Interviewer: The target is a bacterial 8-oxo-dGTP diphosphatase: MVAAVAERDGRFLLCRRPAHKRHGGLWEFPGGKLEPGESPQDAARRELAEELGVEVLACGEALYAIEDPGSPFVIEFHRVAFAGEPVCLEHAALAWVDVLEMLRLELAPGDRRFAEVLRGEGL

The starting nanobody, numbered sequentially, is: QVQLQESGGGLVQAGGSLRLSCVASGRIFISTPVVWFRQAPGKERKFVAAIVREQTNYAESVKGRFTISRDNAKNTVHLQMNSLKPEDTAVYYCHSRDSDTDVRYWGKGTQVTVSS

Computed backbone of the complex, before any changes:
């Protein structure tokens, strides 16, 4: 799975899952599962187009990888850049938050682990 | 199973307009994101516009020139392309994802060629 880490001026894009979905109401970095033969870059490009209606301009290597609790999947967090303003096409809400604000959100478990890593780096 | 079919492509002079359509069979577009991508020869597939319900967004390069809309009665999504430029030349693909099953569908594409 890929999670897109978009940062602007020390703030990160977080998105809230719809209430009716698995982990509904929890906040996450936008992303999803890779399709067969898909690179993480192509997956991030596709997922952000579907979820936020944005064009990914750059996607880096994985910053961090974790096993998703209760899931057979590994989540890779990749830095991405995109132009324009995201729109919630699938999510209930979005926010640009610094790391302290991020940690106060009700985060999905894997995303919380990554947020703790970001905090540990003094960001 | 969803099947997607694009139409409306063609050859047009710069400054002209085209209207693309994406017709779905087997599923209603209302709550499913529909995304237009385009791909020029030798280039990567790039985002153009997206719609779900009444929310829309656009790539910066097409804002103000392209309008995405839906006709739920005909299960069709349209892309109105105005003020076309040679750099808009590409194959345009309609894409959708079933958010419950995560199955993805791609149309075969429709060619748009903008001559100077």
């Amino acid at each position: 799975m890929v999670a897109a880490v978009a940062e602007r001026d020390g703030r990160f894009l977080l998105c809230r899952r719809p209430a009716h979905k698995r982990h509904g109401g929890l906040w996450e970095f936008p992303g999803g599962k890779l399709e067969p033969g898909e690179s993480p870059q192509d997956a991030a490009r596709r997922e952000l187009a579907e979820e936020l209606g944005v064009e990914v301009l750059a996607c880096g290597e994985a910053l961090y990888a974790i096993e998703d609790p209760g899931s057979p999947f590994v989540i890779e967090f990749h830095r991405v850049a995109f132009a324009g303003e995201p729109v919630c096409l699938e999510h209930a809400a979005l926010a640009w938050v610094d790391v302290l604000e991020m940690l106060r959100l009700e985060l999905a478990p894997g995303d919380r682990r990554f947020a703790e890593v970001l905090r540990g780096e003094g960001l | 199973q969803v099947q997607l079919q694009e139409s409306g492509g063609g050859l047009v002079q710069a400054g002209g307009s085209l209207r693309l359509s994406c017709v779905a069979s087997g599923r209603i577009f209302i709550s499913t994101p529909v995304v237009w991508f385009r791909q020029a020869p030798g280039k990567e597939r790039k985002f153009v516009a997206a719609i779900v319900r009444e929310q829309t967004n656009y790539a910066e390069s097409v804002k103000g020139r392209f309008t995405i809309s839906r006709d739920n009665a005909k299960n069709t999504v349209h892309l109105q392309m105005n003020s076309l430029k040679p750099e808009d030349t590409a194959v345009y693909y309609c894409h959708s994802r079933d958010s419950d099953t995560d199955v993805r569908y791609w149309g075969k594409g429709t060619q748009v060629t903008v001559s100077s």

Designer: The structures and binding effects described here may be plausible, but all are computed, not measured.

Interviewer: What do V35H and A50W do to the binder?

Designer: Together they are expected to hurt, so the starting design remains our template. The larger side chains hydrogen-bond to the target backbone at A49 and G53, respectively. However, binder N57 loses its bond to target L52, and binder V52 and Q55 lose their packing. The added bulk may displace CDR2.

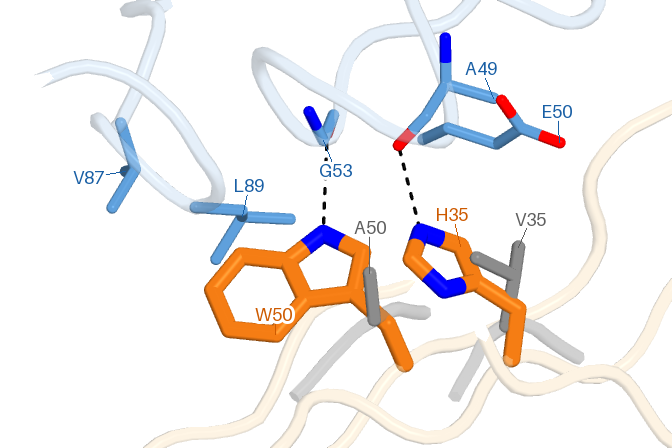
V35H and A50W near target A49, E50, G53, V87 and L89, with old side chains gray, new ones orange and target residues blue. Each close-up shows one of several predicted models, with close polar atoms joined by dashes; the text goes by what most predictions agree on, which may be fewer bonds.

Interviewer: What about S31D with Q55K?

Designer: This mutant is expected to be a stronger binder and becomes the template. Position 31 has no lasting target contact before or after. K55 keeps the packing against target V87 and adds a hydrogen bond to the backbone of C88. That bond plausibly explains the gain, though the substitutions come together.

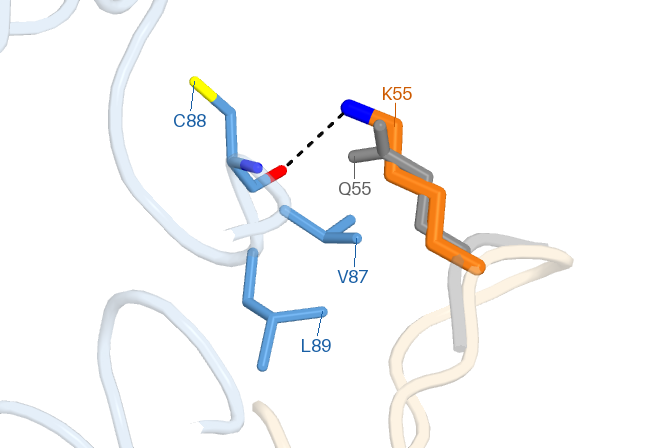
Q55K beside target V87, C88 and L89.

Interviewer: And R97K, in CDR3?

Designer: It is predicted to be tolerated, without gain, so R97 stays. Lysine forms the same salt bridges with target E50 and E90, apparently doing the same job.

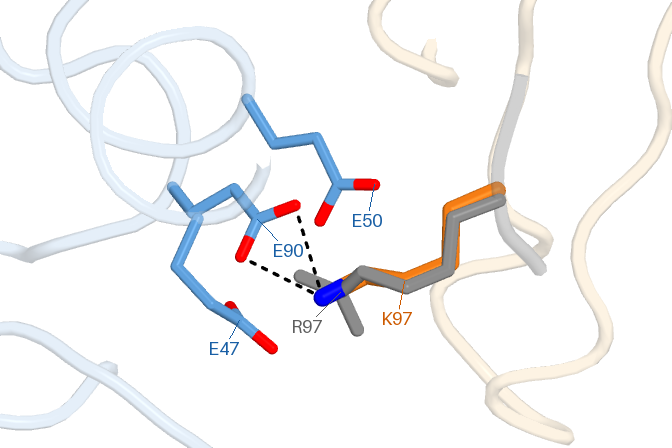
R97K with target E47, E50 and E90.

Interviewer: How do Y58R and R104K fare?

Designer: The calculation disfavors them. Either residue at 58 only grazes target G53. In CDR3, R104 forms salt bridges with target E35, E47 and E50, and lysine loses them while staying near the positive target R46. Arginine's broad charged tip probably spans this acidic cluster better.

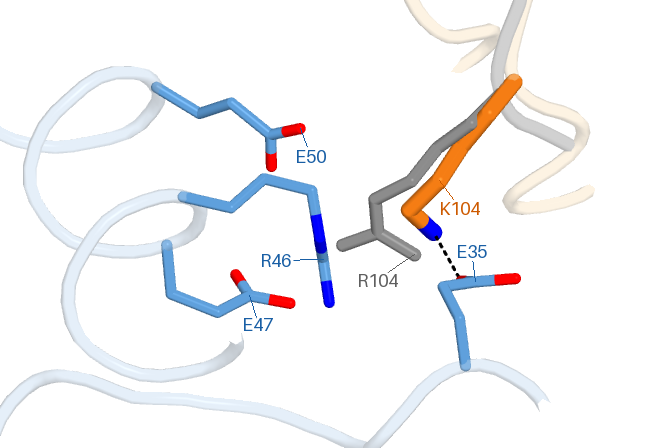
R104K among target E35, R46, E47 and E50.

Interviewer: What happens with N57Q and Y58F, in CDR2?

Designer: They are predicted to destabilize the complex greatly. N57 hydrogen-bonds to the target backbone at L52, G53 and E85, whereas the longer glutamine keeps only the E85 bond. F58 gives up a faint contact with target G53. I suspect the lost bonds matter more, but this pair cannot settle that.

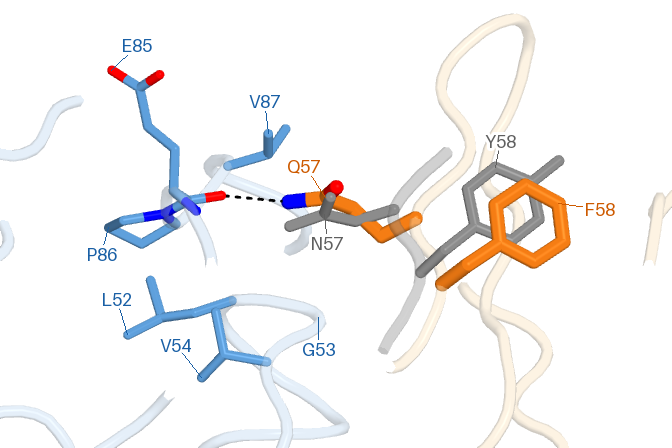
N57Q and Y58F near target L52, G53, E85 and V87.

Interviewer: And A50M with S99D?

Designer: That mutant is expected to be a much weaker binder. M50 settles against target G53 and L89, which alanine hardly reaches. D99 gains a salt bridge and a backbone hydrogen bond with target K21, but sits near the negative E90. Binder K55 also loses its bond to target C88. Crowding, repulsion or both could be responsible.

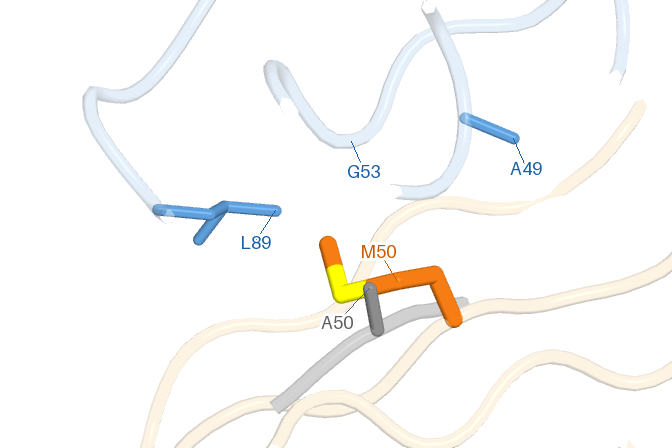
A50M beside target A49, G53 and L89.

Interviewer: Suppose N57F is combined with R104K?

Designer: The combination is predicted to be very damaging. No reliable binding arrangement emerges, so the new contacts are unknown. Phenylalanine cannot make asparagine's side-chain hydrogen bonds, and lysine may again lose arginine's salt bridges.

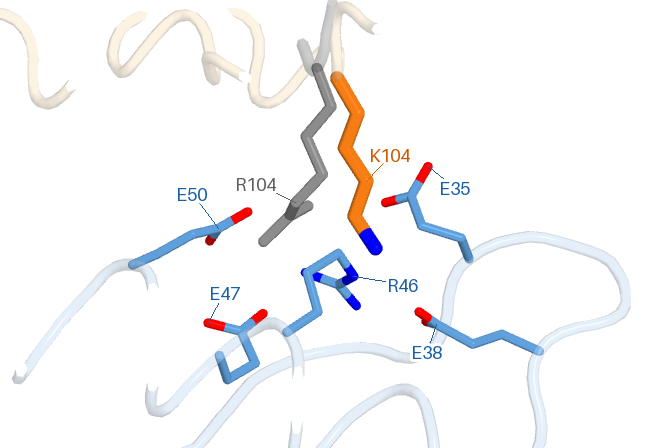
R104K, laid onto the template's pose, near target E35, R46, E47 and E50.

Interviewer: What about K55L and N57W?

Designer: They are strongly disfavored by the calculation, which cannot place this binder with confidence either. In the template, both positions hydrogen-bond to the target backbone. Leucine has no polar group to offer, and tryptophan is probably too large for asparagine's niche.

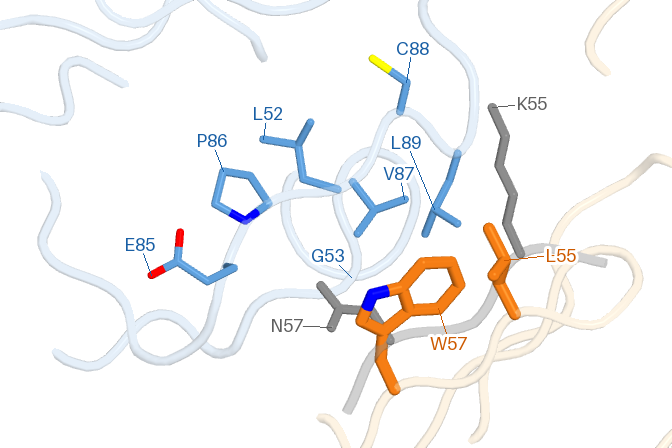
K55L and N57W with target L52, G53, E85, V87 and C88.

Interviewer: Between those positions, what does T56L do?

Designer: It is expected to make little difference, and T56 stays. Threonine brushes target V87, and leucine adds only a glancing contact with L89, which suggests a peripheral position.

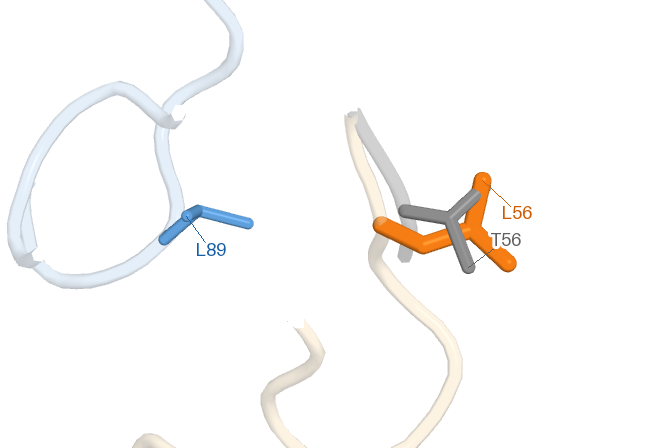
T56L near target L89.

Interviewer: And K55F alone?

Designer: That is expected to hurt. The ring cannot hydrogen-bond to the backbone of target C88, and it scarcely reaches V87. As a lone substitution, it supports the idea that lysine's reach and polar tip suit this spot.

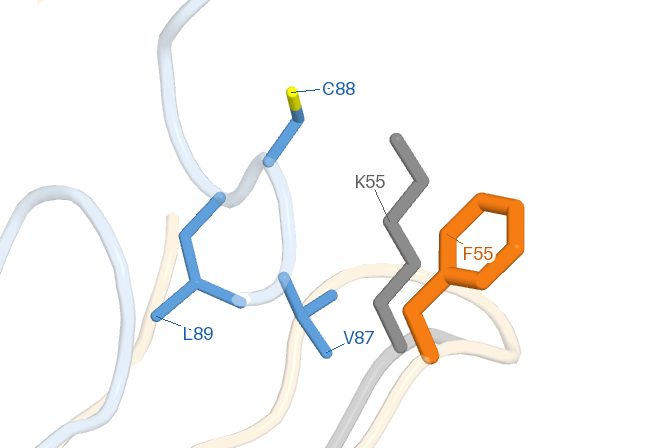
K55F beside target V87, C88 and L89.

Interviewer: What does P33I do in CDR1?

Designer: It is predicted to be advantageous and joins S31D and Q55K in the template. Proline rests against the charged target E90, whereas isoleucine lies against L89. Pairing a branched hydrocarbon with leucine likely makes a better hydrophobic contact.

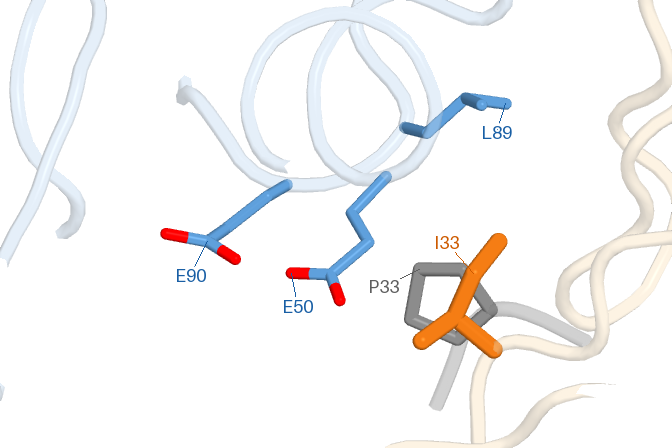
P33I with target E50, L89 and E90.

Interviewer: On that template, how do V35A and R97E fare?

Designer: They are expected to hurt badly, and no trustworthy model of the complex results. In the template, both residues touch target E50, and R97 forms salt bridges with E50 and E90. Glutamate would presumably repel those acids, while alanine would offer less packing. Their shares of the loss cannot be separated.

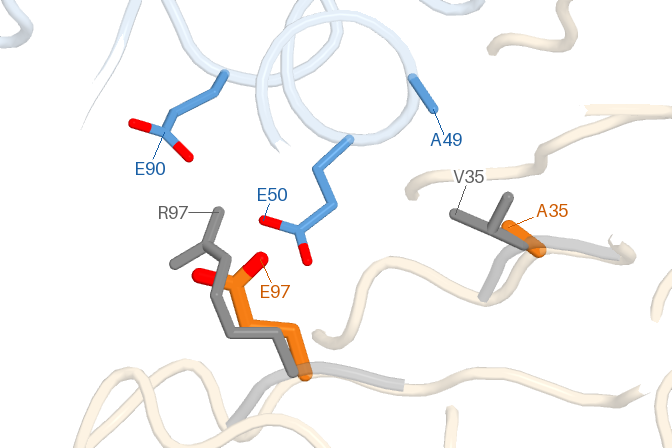
V35A and R97E, laid onto the template's pose, near target A49, E50 and E90.

Interviewer: What about S99G?

Designer: It is predicted to be neutral and is not kept. Serine only skims target K21, while glycine bonds to it through its own backbone. Meanwhile, binder I33 shifts from target L89 to E50, so gains and losses may cancel.

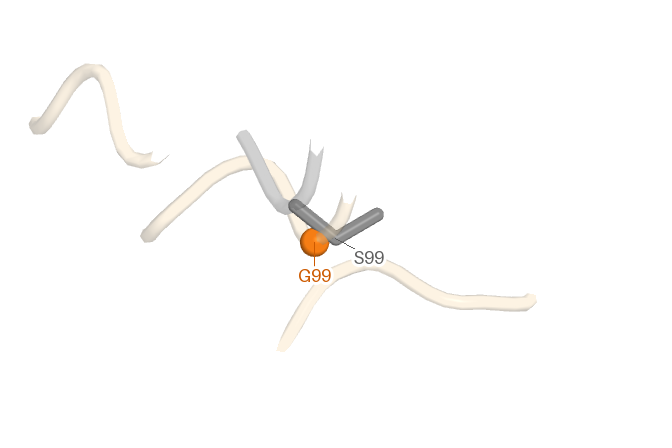
S99G, with no target residue close enough to draw.

Interviewer: And Y58R by itself?

Designer: The calculation neither favors nor disfavors it, so Y58 stays. Both side chains make only slight contact with target G53. This points to R104K as the likely cause of the earlier loss when the two were paired, although the template now differs at position 33.

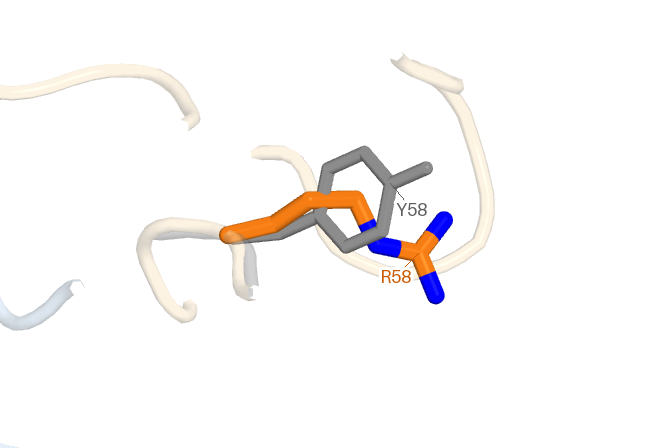
Y58R, with no target residue near enough to show.

Interviewer: What comes of T56W with R97N?

Designer: The pair is predicted to be tolerated, with no advantage, and the template is unchanged. W56 merely brushes target V87 and L89. N97 loses the salt bridges, but hydrogen-bonds to target E50 and still packs against it, and it removes a positive charge near target K21. A polar contact with E50 may therefore be enough here.

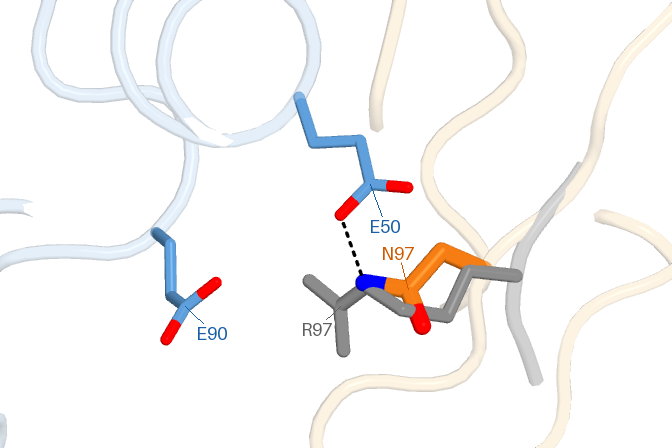
R97N beside target E50 and E90.

Interviewer: And N57F with S99D?

Designer: They are predicted to destabilize the complex severely. F57 lies against target G53, V87 and L89, but all of asparagine's bonds to the target backbone are gone. D99 gains a backbone hydrogen bond to target K21, yet again approaches the like-charged E90. Either substitution could contribute, and the added packing apparently does not compensate.

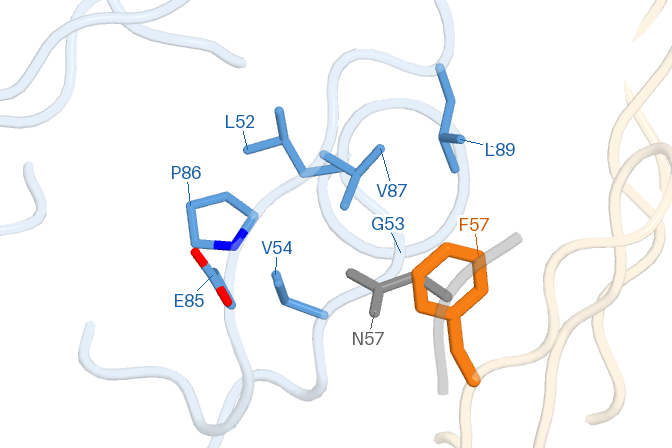
N57F among target L52, G53, E85, V87 and L89.

Interviewer: Which design comes out best overall?

Designer: The one carrying S31D, P33I and Q55K, which is expected to be a much stronger binder than the start and has a confidently modelled interface: QVQLQESGGGLVQAGGSLRLSCVASGRIFIDTIVVWFRQAPGKERKFVAAIVREKTNYAESVKGRFTISRDNAKNTVHLQMNSLKPEDTAVYYCHSRDSDTDVRYWGKGTQVTVSS

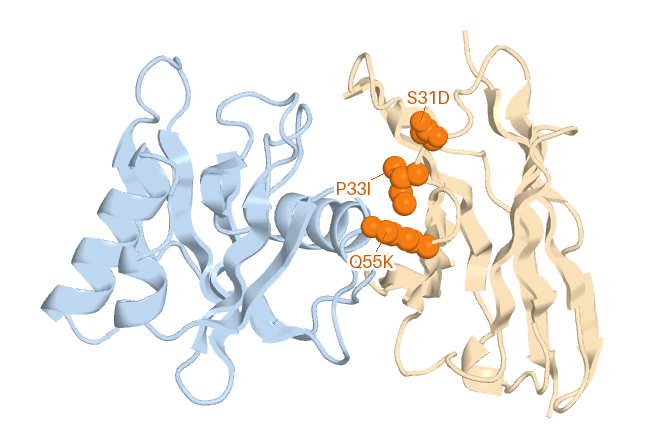
The final complex, with the target pale blue, the binder pale orange and the S31D, P33I and Q55K side chains as orange spheres.

Interviewer: So what does this target want from a binder?

Designer: The predictions favor CDR2 side chains that hydrogen-bond to its exposed backbone: asparagine at 57 for target L52, G53 and E85, and lysine at 55 for target C88. In CDR3, they favor arginine at 104 across target E35, E47 and E50. Binder H95 also bonds to target E50, as does position 97, where arginine, lysine and apparently asparagine all serve.

For packing, they favor isoleucine at 33, which joins binder V52 against target L89. The binder's framework F37 and F47 cover target A49, and its E44 pairs with target R45, though no mutant tests these positions. Binder positions 56 and 58 appear permissive but offer no predicted gain.

Interviewer: And what should be avoided?

Designer: The calculation disfavors phenylalanine at 55 and every mutant that replaces N57. It also argues against lysine at 104, acids at 97 or 99, and bulky residues at binder position 50. Apart from K55F, these warnings come from paired substitutions, so individual blame is an inference. The recurring pattern is that new packing is not predicted to repay the loss of hydrogen bonds to this target's backbone.